User: The target is cytochrome c6: MRMLKALLSLFMVLLISGCGEEAVEGRWYAQAQVNRGKQVFVENCAECHGRSAQGAFNWRSPLDDGAYPPPPLNGSAHAWHHSFDTLMRTIDKGGIPVGGQMPAFEDKLSEGEKEAAIAYFQSQWDDRIYKAWLDRGGR

The starting nanobody, numbered sequentially along its chain: QLQLVESGGGLVQAGGSMRLSCAASGSISTTLMGWHRQAPGKQRELVAAIYKDGTGYDDSVKGRFTISRDNTKNTVYLQMNSLKVEDTAVYYCARSTFRNGIFSSYWGQGTQVTVSS

A model of the two together, with the target as the first chain:
């Protein structure tokens, strides 16, 4: 009776601890973070970067003030050249200090929300791009 | 047809304050709004931007300028404090949109700000 109750308790704890928090295979993020990040991204980012993080078609062409339109974040452009910390800092500080137009979000988004937004757009990176990002010291 | 009308510019002494307004003919609640400036002989530069509640500033104005908006009046403001002679420029309001895959900016006609020493 005591050993069976202890085993059931341990089994219940292990099942709860493992549920929904494991990283996607080969990735730093969990699926729950991707799902959360989609909501964050649609609410805060997609009006400029597109709902699928595809960016503007004209992202390679400067605007009248010399700034560039929102680039793809889906792995088809330069986002994979930046470490996780740089991506976080870019969301925090925006692009205006370096000649861009992106506002700062450090006072609007929590650490977890910023991480989730990155998880969302990195989930659209194919495995070759993600591997290249890791090889550059991305995570 | 989107229209942006800036107002509130003029002559001010260094160290002074001024508030610019940008009245939009349509909703601004879901668009990127910005203030740009162009000094004589220089390229137009972004000074401040607002998207929903996220704001950002060029380093040259951070701590002195504040961008804000009133969505019920479709108006964006730029509060400029501790003005310097180098702040002298034509200030433009801009609305940026992402439509049909294209990111575009629309500009007002500008308002002159002149800071005298």
């Amino acid at each position: 009776m005591r050993m069976l109750k202890a085993l059931l308790s341990l089994f219940m704890v292990l099942l709860i601890s493992g549920c929904g928090e494991e990283a996607v295979e080969g990735r730093w993020y969990a699926q729950a973070q991707v799902n959360r990040g989609k909501q964050v991204f649609v609410e805060n980012c997609a009006e400029c970067h597109g709902r699928s993080a595809q960016g503007a078609f004209n992202w390679r062409s400067p605007l009248d003030d010399g700034a560039y339109p929102p680039p793809p974040l889906n792995g088809s452009a330069h986002a994979w050249h930046h470490s996780f910390d740089t991506l976080m800092r870019t969301i925090d500080k925006g692009g205006i200090p370096v000649g861009g137009q992106m506002p700062a979000f450090e006072d609007k988004l929590s650490e977890g929300e910023k991480e989730a937004a990155i998880a969302y757009f990195q989930s659209q990176w194919d495995d070759r791009i993600y591997k290249a990002w890791l090889d550059r010291g991305g995570r | 047809q989107l229209q942006l009308v800036e107002s509130g510019g003029g002559l001010v002494q260094a160290g002074g304050s001024m508030r610019l307004s940008c009245a939009a003919s349509g909703s601004i609640s879901t668009t990127l709004m910005g203030w740009h400036r162009q000094a004589p002989g220089k390229q137009r530069e972004l000074v401040a931007a607002i998207y929903k509640d996220g704001t950002g500033y060029d380093d040259s104005v951070k701590g002195r300028f504040t961008i804000s908006r009133d969505n019920t009046k479709n108006t964006v403001y730029l509060q400029m404090n501790s003005l310097k002679v180098e702040d002298t420029a034509v200030y433009y309001c801009a609305r940026s949109t992402f439509r049909n895959g294209i990111f575009s900016s629309y500009w007002g006609q500008g308002t002159q700000v002149t800071v005298s020493s």

Model: All structures and effects on binding described here are computational predictions, not measurements.

User: The first candidate carries Lys52Glu and Phe103His. In the binder, CDR2's Lys52 hydrogen-bonds to the backbone of target Glu43, while CDR3's Phe103 nestles against target Cys48, Leu63, Pro69 and Pro70. What happens?

Model: Predicted binding is greatly reduced, so the starting design remains the incumbent. No reliable bound arrangement emerges. Reversing a charge near a glutamate and putting a polar ring into a nonpolar patch could each be responsible.

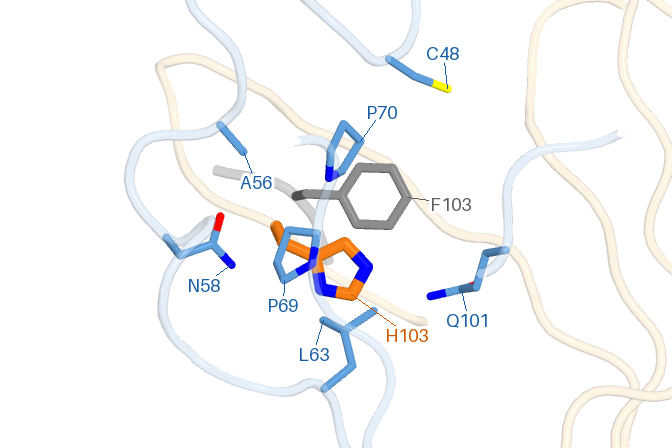
Phe103His overlaid on the earlier design's pose near target Cys48, Pro69 and Pro70, with the old side chain gray, the new one orange and target residues blue. Only one of the repeated predictions is pictured each time, with dashes for its possible hydrogen bonds; the text counts only contacts that most of the models share.

User: What about Ser96Pro with Phe98Ser in CDR3? Ser96 grazes target Gln101, and Phe98 lies against target Glu47, Gly50, Gly55 and Ala56.

Model: The pair is predicted to be damaging. The binder's placement becomes uncertain, perhaps because serine cannot cover the ring's footprint or because proline distorts the loop.

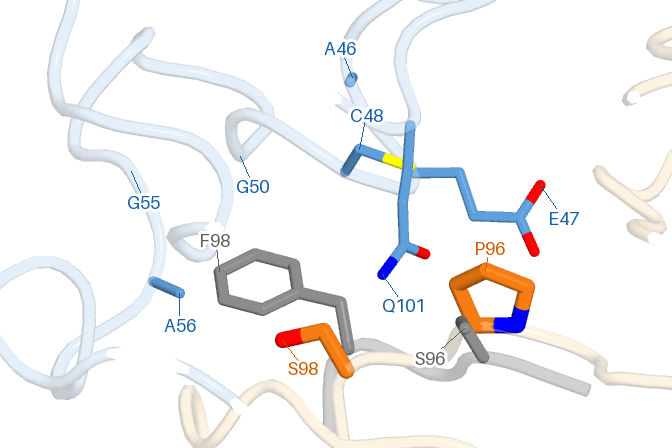
Ser96Pro and Phe98Ser, with target Glu47, Gly55, Ala56 and Gln101.

User: And Tyr51Glu with Gly101Glu? Tyr51 in CDR2 rests on target Asn44 and Glu47, and Gly101 in CDR3 shares a backbone hydrogen bond with target Phe57.

Model: This is a large predicted loss, leaving no dependable contacts to inspect. Replacing an aromatic ring with an acid beside target Glu47 may cause repulsion, though the mutations cannot be judged separately.

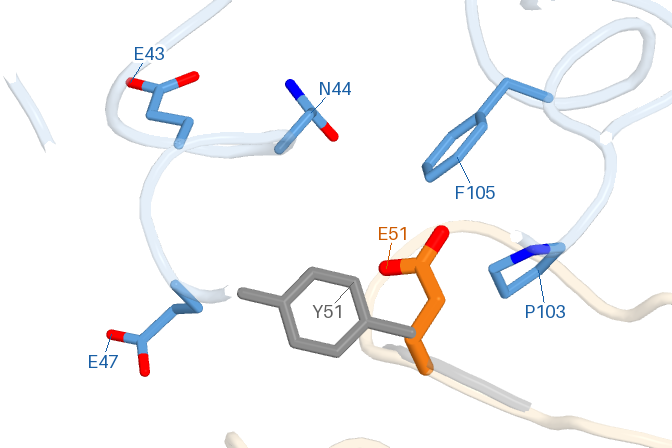
Tyr51Glu overlaid on the earlier pose, near target Glu43, Asn44 and Glu47.

User: How does Ser105Lys fare? This CDR3 serine only brushes target Leu63 and Gln101.

Model: The modelled interaction gets much stronger, and this candidate becomes the incumbent. Lys105 forms a salt bridge with target Asp65, hydrogen-bonds to Gln101 and leans on Leu63. Its length and positive charge probably let it engage an acidic loop that serine cannot reach.

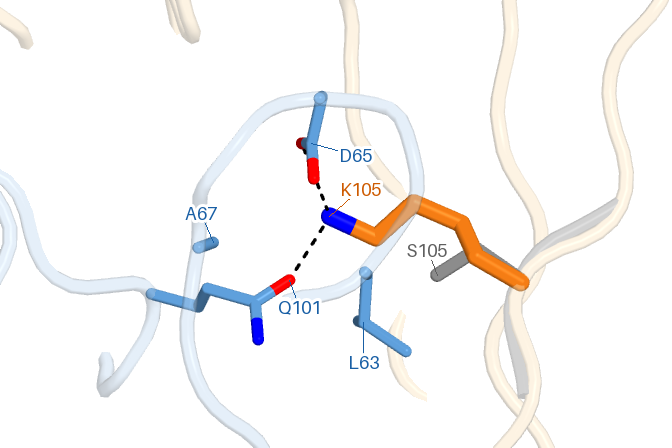
Ser105Lys among target Leu63, Asp65 and Gln101.

User: Next come Gly54Ala and Gly101Ile. Gly54 in CDR2 skims target Pro103, Ala104 and Lys108, and Gly101 has its backbone bond to target Phe57.

Model: Predicted binding is improved, and both mutations join the incumbent. Ala54 settles against target Pro103 and Phe105, while Ile101 keeps the backbone bond and adds packing against Phe57. Extra nonpolar contact is the likely benefit, but this candidate alone cannot show which site supplies it.

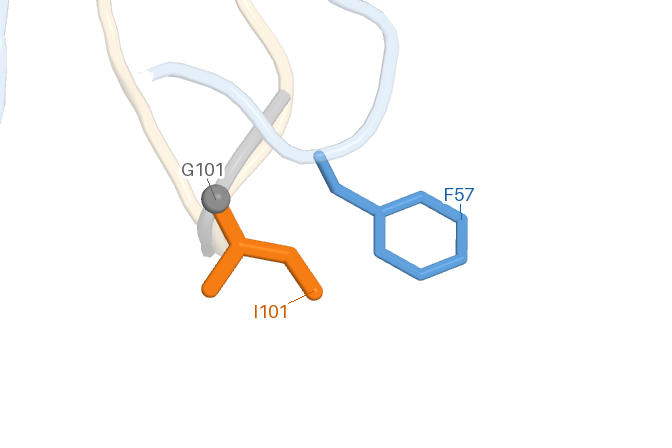
Gly101Ile beside target Phe57.

User: What do Tyr51Gln and Lys52Tyr do? Tyr51 contacts target Asn44 and Glu47, and Lys52 now has both a hydrogen bond and a salt bridge to target Glu43.

Model: They are predicted to be severely damaging. The complex cannot be modelled with confidence. Losing the ring at binder position 51, the positive charge at 52, or both may spoil the match with this acidic helix.

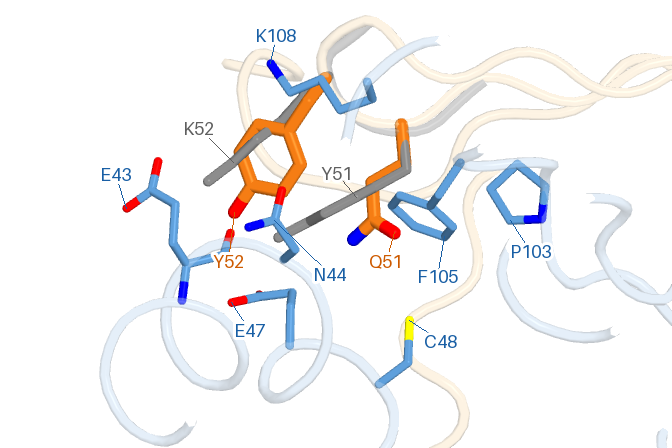
Tyr51Gln and Lys52Tyr overlaid on the earlier pose, with target Glu43, Asn44 and Glu47.

User: And Asp53Asn alone? This CDR2 aspartate makes only marginal contact with target Lys108.

Model: The mutation is predicted to be tolerated, with no clear gain, so the incumbent keeps Asp53. Asparagine touches Lys108 just as lightly, suggesting that the negative charge contributes little.

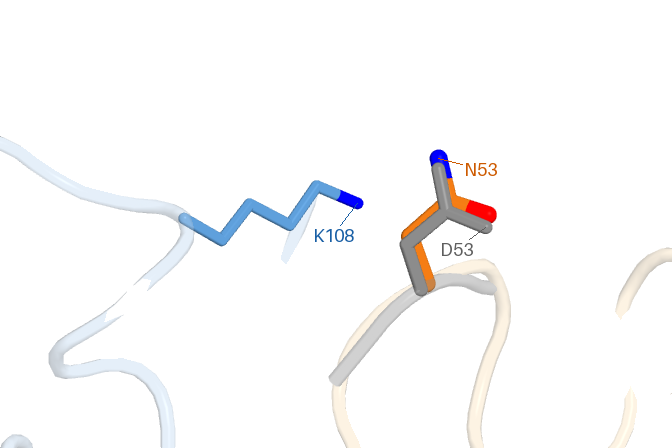
Asp53Asn beside target Lys108.

User: Consider Tyr51Gly with Phe103Leu. Tyr51 covers target Asn44 and Glu47, and Phe103 sits among target Cys48, Leu63, Pro69 and Pro70.

Model: The modelled interaction gets far weaker. No trustworthy docking remains, plausibly because removing both aromatic rings strips packing from separate parts of the interface.

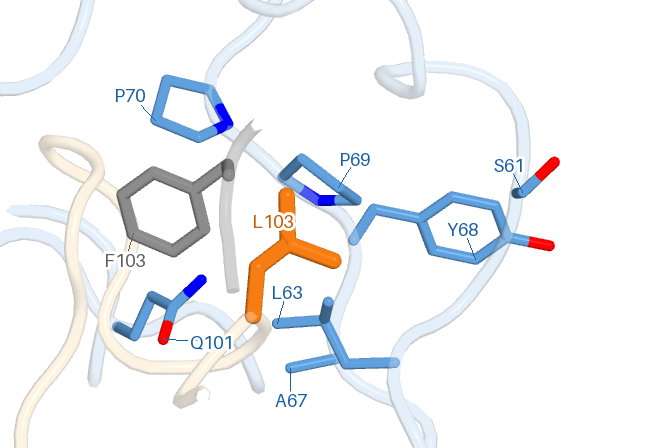
Phe103Leu overlaid on the earlier pose, near target Leu63, Pro69 and Pro70.

User: What about Thr30Lys with Asn100Gly? Thr30 in CDR1 just reaches target Glu47, and Asn100 in CDR3 has no consistent partner on the target.

Model: The pair is predicted to be advantageous and is carried into the incumbent. Lys30 lies against target Glu47, while Gly100 also lacks a consistent partner. Lysine may suit the acidic surface, although no salt bridge appears, and glycine may ease the loop's turn.

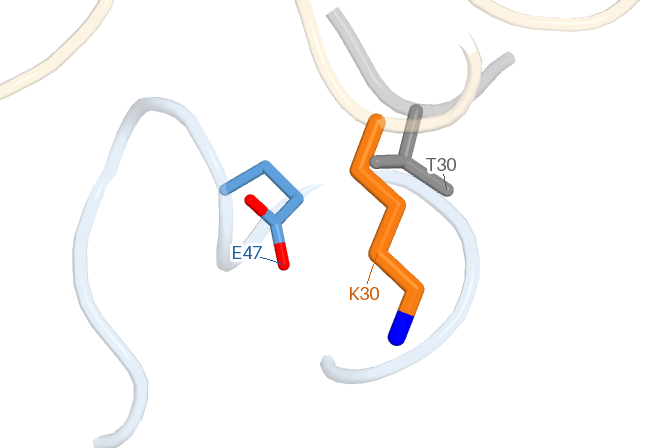
Thr30Lys beside target Glu47.

User: How about Tyr51Asp with Phe103Tyr? Tyr51 still meets target Asn44 and Glu47, and Phe103 contacts target Cys48, Pro69 and Pro70.

Model: Predicted binding is sharply reduced, and the binder's position is unresolved. Aspartate may be repelled by target Glu47, and tyrosine's hydroxyl may fit poorly in the nonpolar patch.

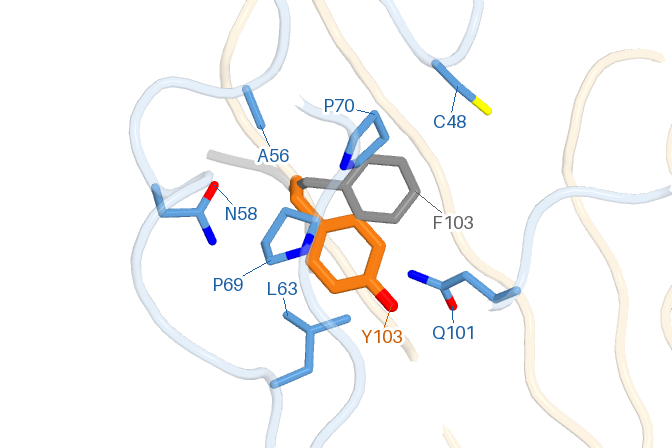
Phe103Tyr overlaid on the earlier pose, near target Cys48, Pro69 and Pro70.

User: And Ile101Leu with Phe103Ile? Ile101 rests against target Phe57, and Phe103 occupies that same patch while its backbone bonds to target Asn58.

Model: The result is a large predicted loss. Both positions keep their backbone hydrogen bonds, but Leu101 loses the packing against target Phe57, and Ile103 touches target Ala56, Pro69 and Pro70 without reaching Cys48. A branched side chain probably fills this site less well than a flat ring, though Leu101 may contribute.

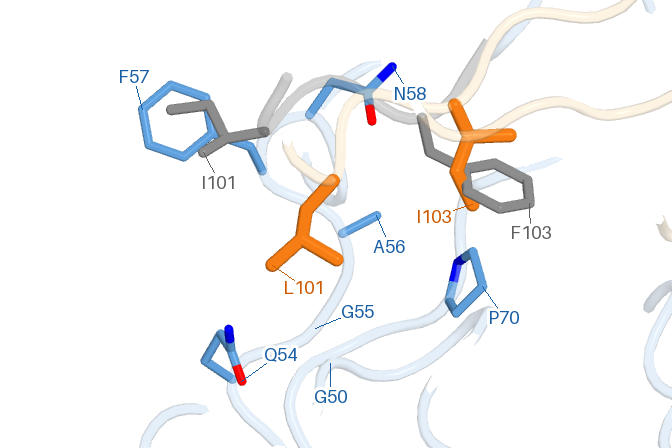
Ile101Leu and Phe103Ile, with target Ala56, Phe57, Asn58 and Pro70.

User: Starting from those same contacts, what do Ile101Pro and Phe103Leu do?

Model: The modelled interaction gets weaker. Pro101 preserves both the backbone bond and the packing with target Phe57. Leu103 holds on to target Asn58, Pro69 and Pro70 but misses Cys48, again hinting that phenylalanine's reach matters.

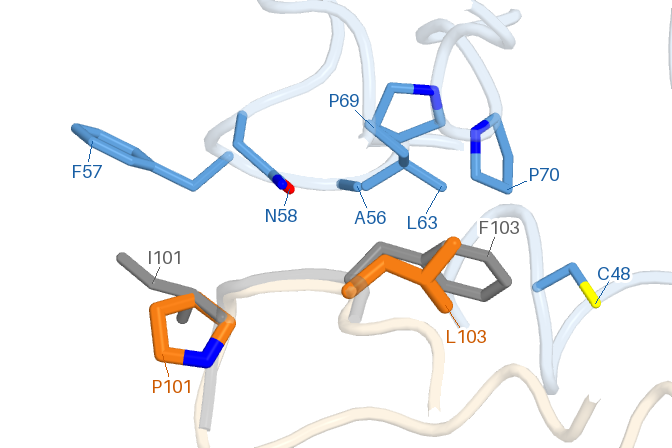
Ile101Pro and Phe103Leu, with target Cys48, Phe57, Pro69 and Pro70.

User: Take Ala49Arg with Tyr57Leu in CDR2. Ala49 lightly touches target Ile96, Gln101 and Pro103, and Tyr57 grazes target Ile96.

Model: Together they are predicted to be damaging. Arg49 presses against target Gln101, while Leu57 has no lasting contact. These small contact changes do not explain the result.

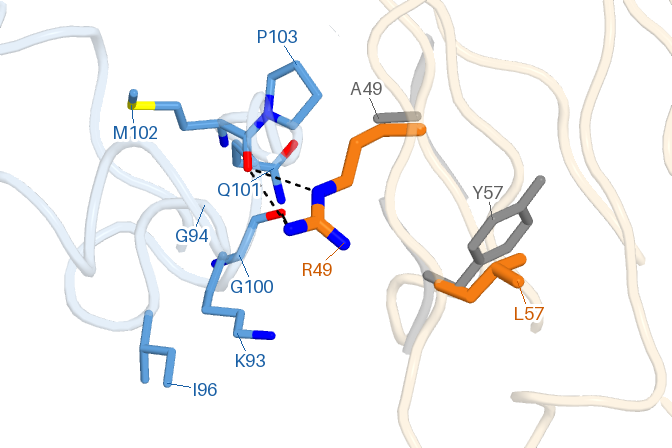
Ala49Arg and Tyr57Leu, with target Ile96, Gln101 and Pro103.

User: What about Phe98Arg alone? In the incumbent, Phe98 lies against target Glu47, Cys48 and Ala56.

Model: Predicted binding is reduced. Arg98 still contacts target Glu47 and Cys48 and adds hydrogen bonds to the backbones of Cys48 and Gly55, but loses Ala56. The new bonds apparently do not repay the lost aromatic packing and the cost of drawing a charge out of water.

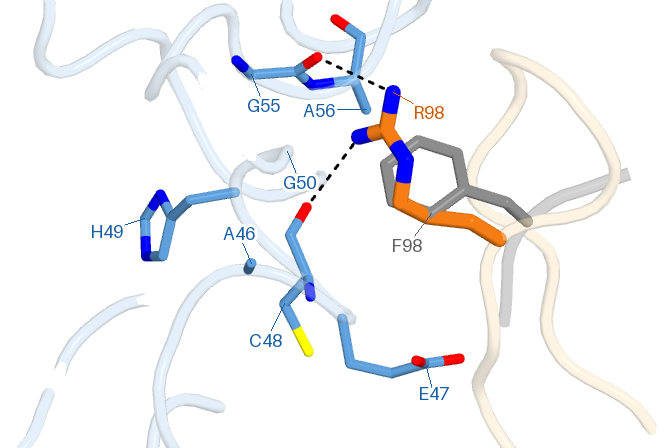
Phe98Arg among target Glu47, Cys48, Gly55 and Ala56.

User: And Lys52Val with Ala54Trp? Lys52 bonds to the backbone of target Glu43, and Ala54 sits against target Pro103 and Phe105.

Model: The modelled interaction gets much weaker. Val52 makes no stable contact. Trp54 meets target Ile96, Pro103 and Ala104, hydrogen-bonding to the Ala104 backbone, but leaves Phe105. Binder Tyr51 gains contact with target Pro103, while binder Lys30, Leu32 and Leu46 lose target Glu47, Pro103 and Gln101, respectively. The bulky ring, the missing lysine or both may shift the whole binding face.

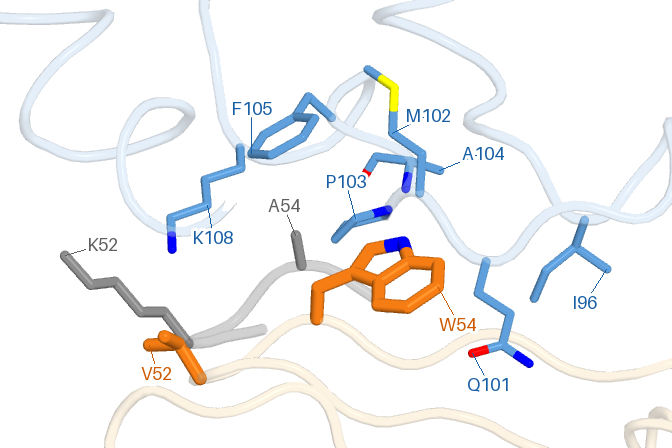
Lys52Val and Ala54Trp, with target Ile96, Pro103, Ala104 and Phe105.

User: How do Leu32Thr and Lys52Ser fare? Leu32 in CDR1 contacts target Gln101 and Pro103, and Lys52 has its bond to target Glu43.

Model: They bring a predicted loss. Thr32 merely brushes target Cys48, Ser52 hydrogen-bonds to target Lys108 instead of Glu43, and binder Ala54 loses target Pro103. The shorter side chains probably cannot reach the original partners.

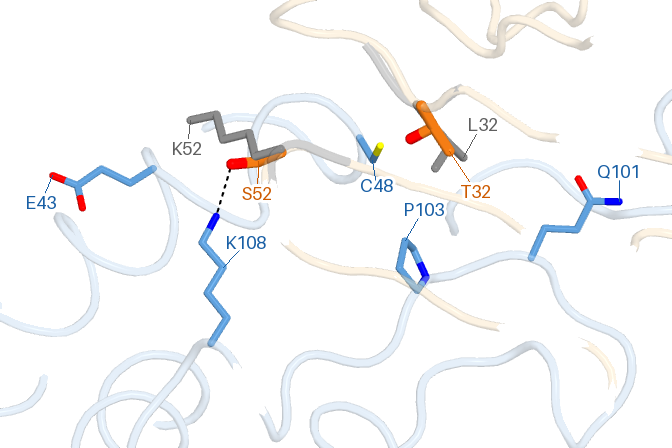
Leu32Thr and Lys52Ser, with target Glu43, Cys48, Pro103 and Lys108.

User: What about the reversion Ile101Gly? Ile101 has both packing and a backbone bond with target Phe57.

Model: Predicted binding is essentially unchanged, and the incumbent keeps Ile101. Glycine retains the backbone bond without the packing. Binder Phe98 gains target Gly50 and Gly55, while binder Lys105 loses its packing against target Asp65. The isoleucine side chain thus seems dispensable, which points to Gly54Ala as the likelier source of their earlier joint gain.

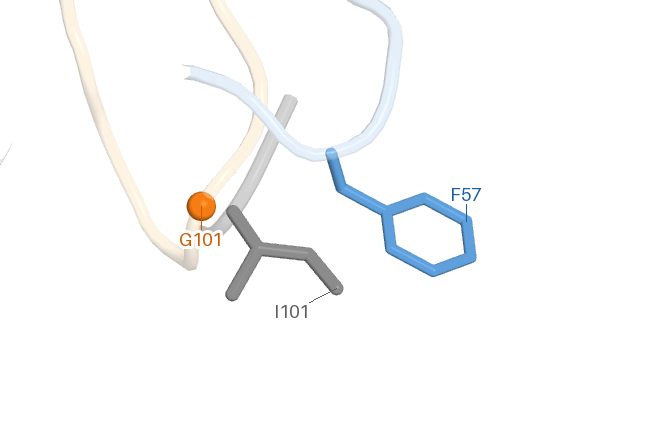
Ile101Gly beside target Phe57.

User: And Ala54Gln with Gly56Thr in CDR2? Ala54 contacts target Pro103 and Phe105, and Gly56 skims target Ile96, Pro103 and Ala104.

Model: This candidate is predicted to be damaging. Gln54 lies against target Phe105 and Lys108, Thr56 takes up target Pro103, and binder Phe103 loses target Cys48. Larger side chains here may nudge the binder out of position.

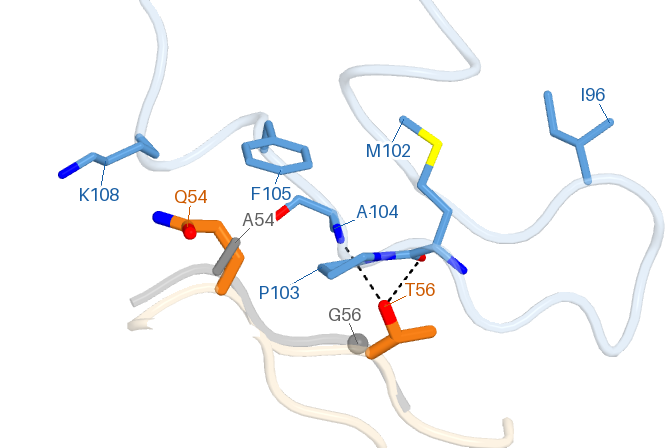
Ala54Gln and Gly56Thr, with target Pro103, Phe105 and Lys108.

User: Which design is best overall?

Model: The incumbent, carrying Thr30Lys, Gly54Ala, Asn100Gly, Gly101Ile and Ser105Lys. Its interface is confidently modelled, and its predicted binding is greatly improved over the start.

Its sequence is: QLQLVESGGGLVQAGGSMRLSCAASGSISKTLMGWHRQAPGKQRELVAAIYKDATGYDDSVKGRFTISRDNTKNTVYLQMNSLKVEDTAVYYCARSTFRGIIFSKYWGQGTQVTVSS

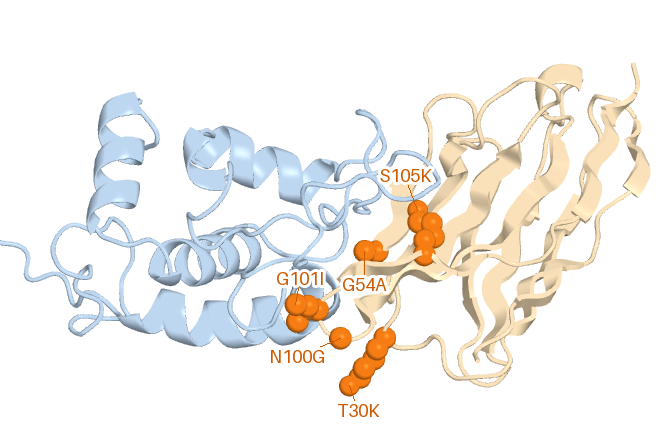
The final complex, with the target pale blue, the binder pale orange and side chains that differ from the start as orange spheres.

User: What does this target want from a binder?

Model: The predictions favor lysines facing its acidic residues. The clearest case is binder Lys105 at target Asp65. Binder Lys30 near target Glu47 and Lys52 near target Glu43 fit the pattern, though their evidence comes from paired mutations.

They also favor aromatic rings at three binder positions: Tyr51 on target Asn44 and Glu47, Phe98 on target Glu47, Cys48 and Ala56, and Phe103 on target Cys48, Pro69 and Pro70. Every candidate replacing one shows a predicted loss, although only Phe98 is changed alone. Around target Pro103, the preferred binder residues appear to be a nonpolar Leu32, a small Ala54 and Gly56. Binder position 101 bonds through its backbone and accepts glycine or isoleucine, while position 53 accepts aspartate or asparagine.

The predictions argue against acids at binder positions 51 and 52, bulk at 54, and giving up an aromatic ring, even in exchange for new hydrogen bonds.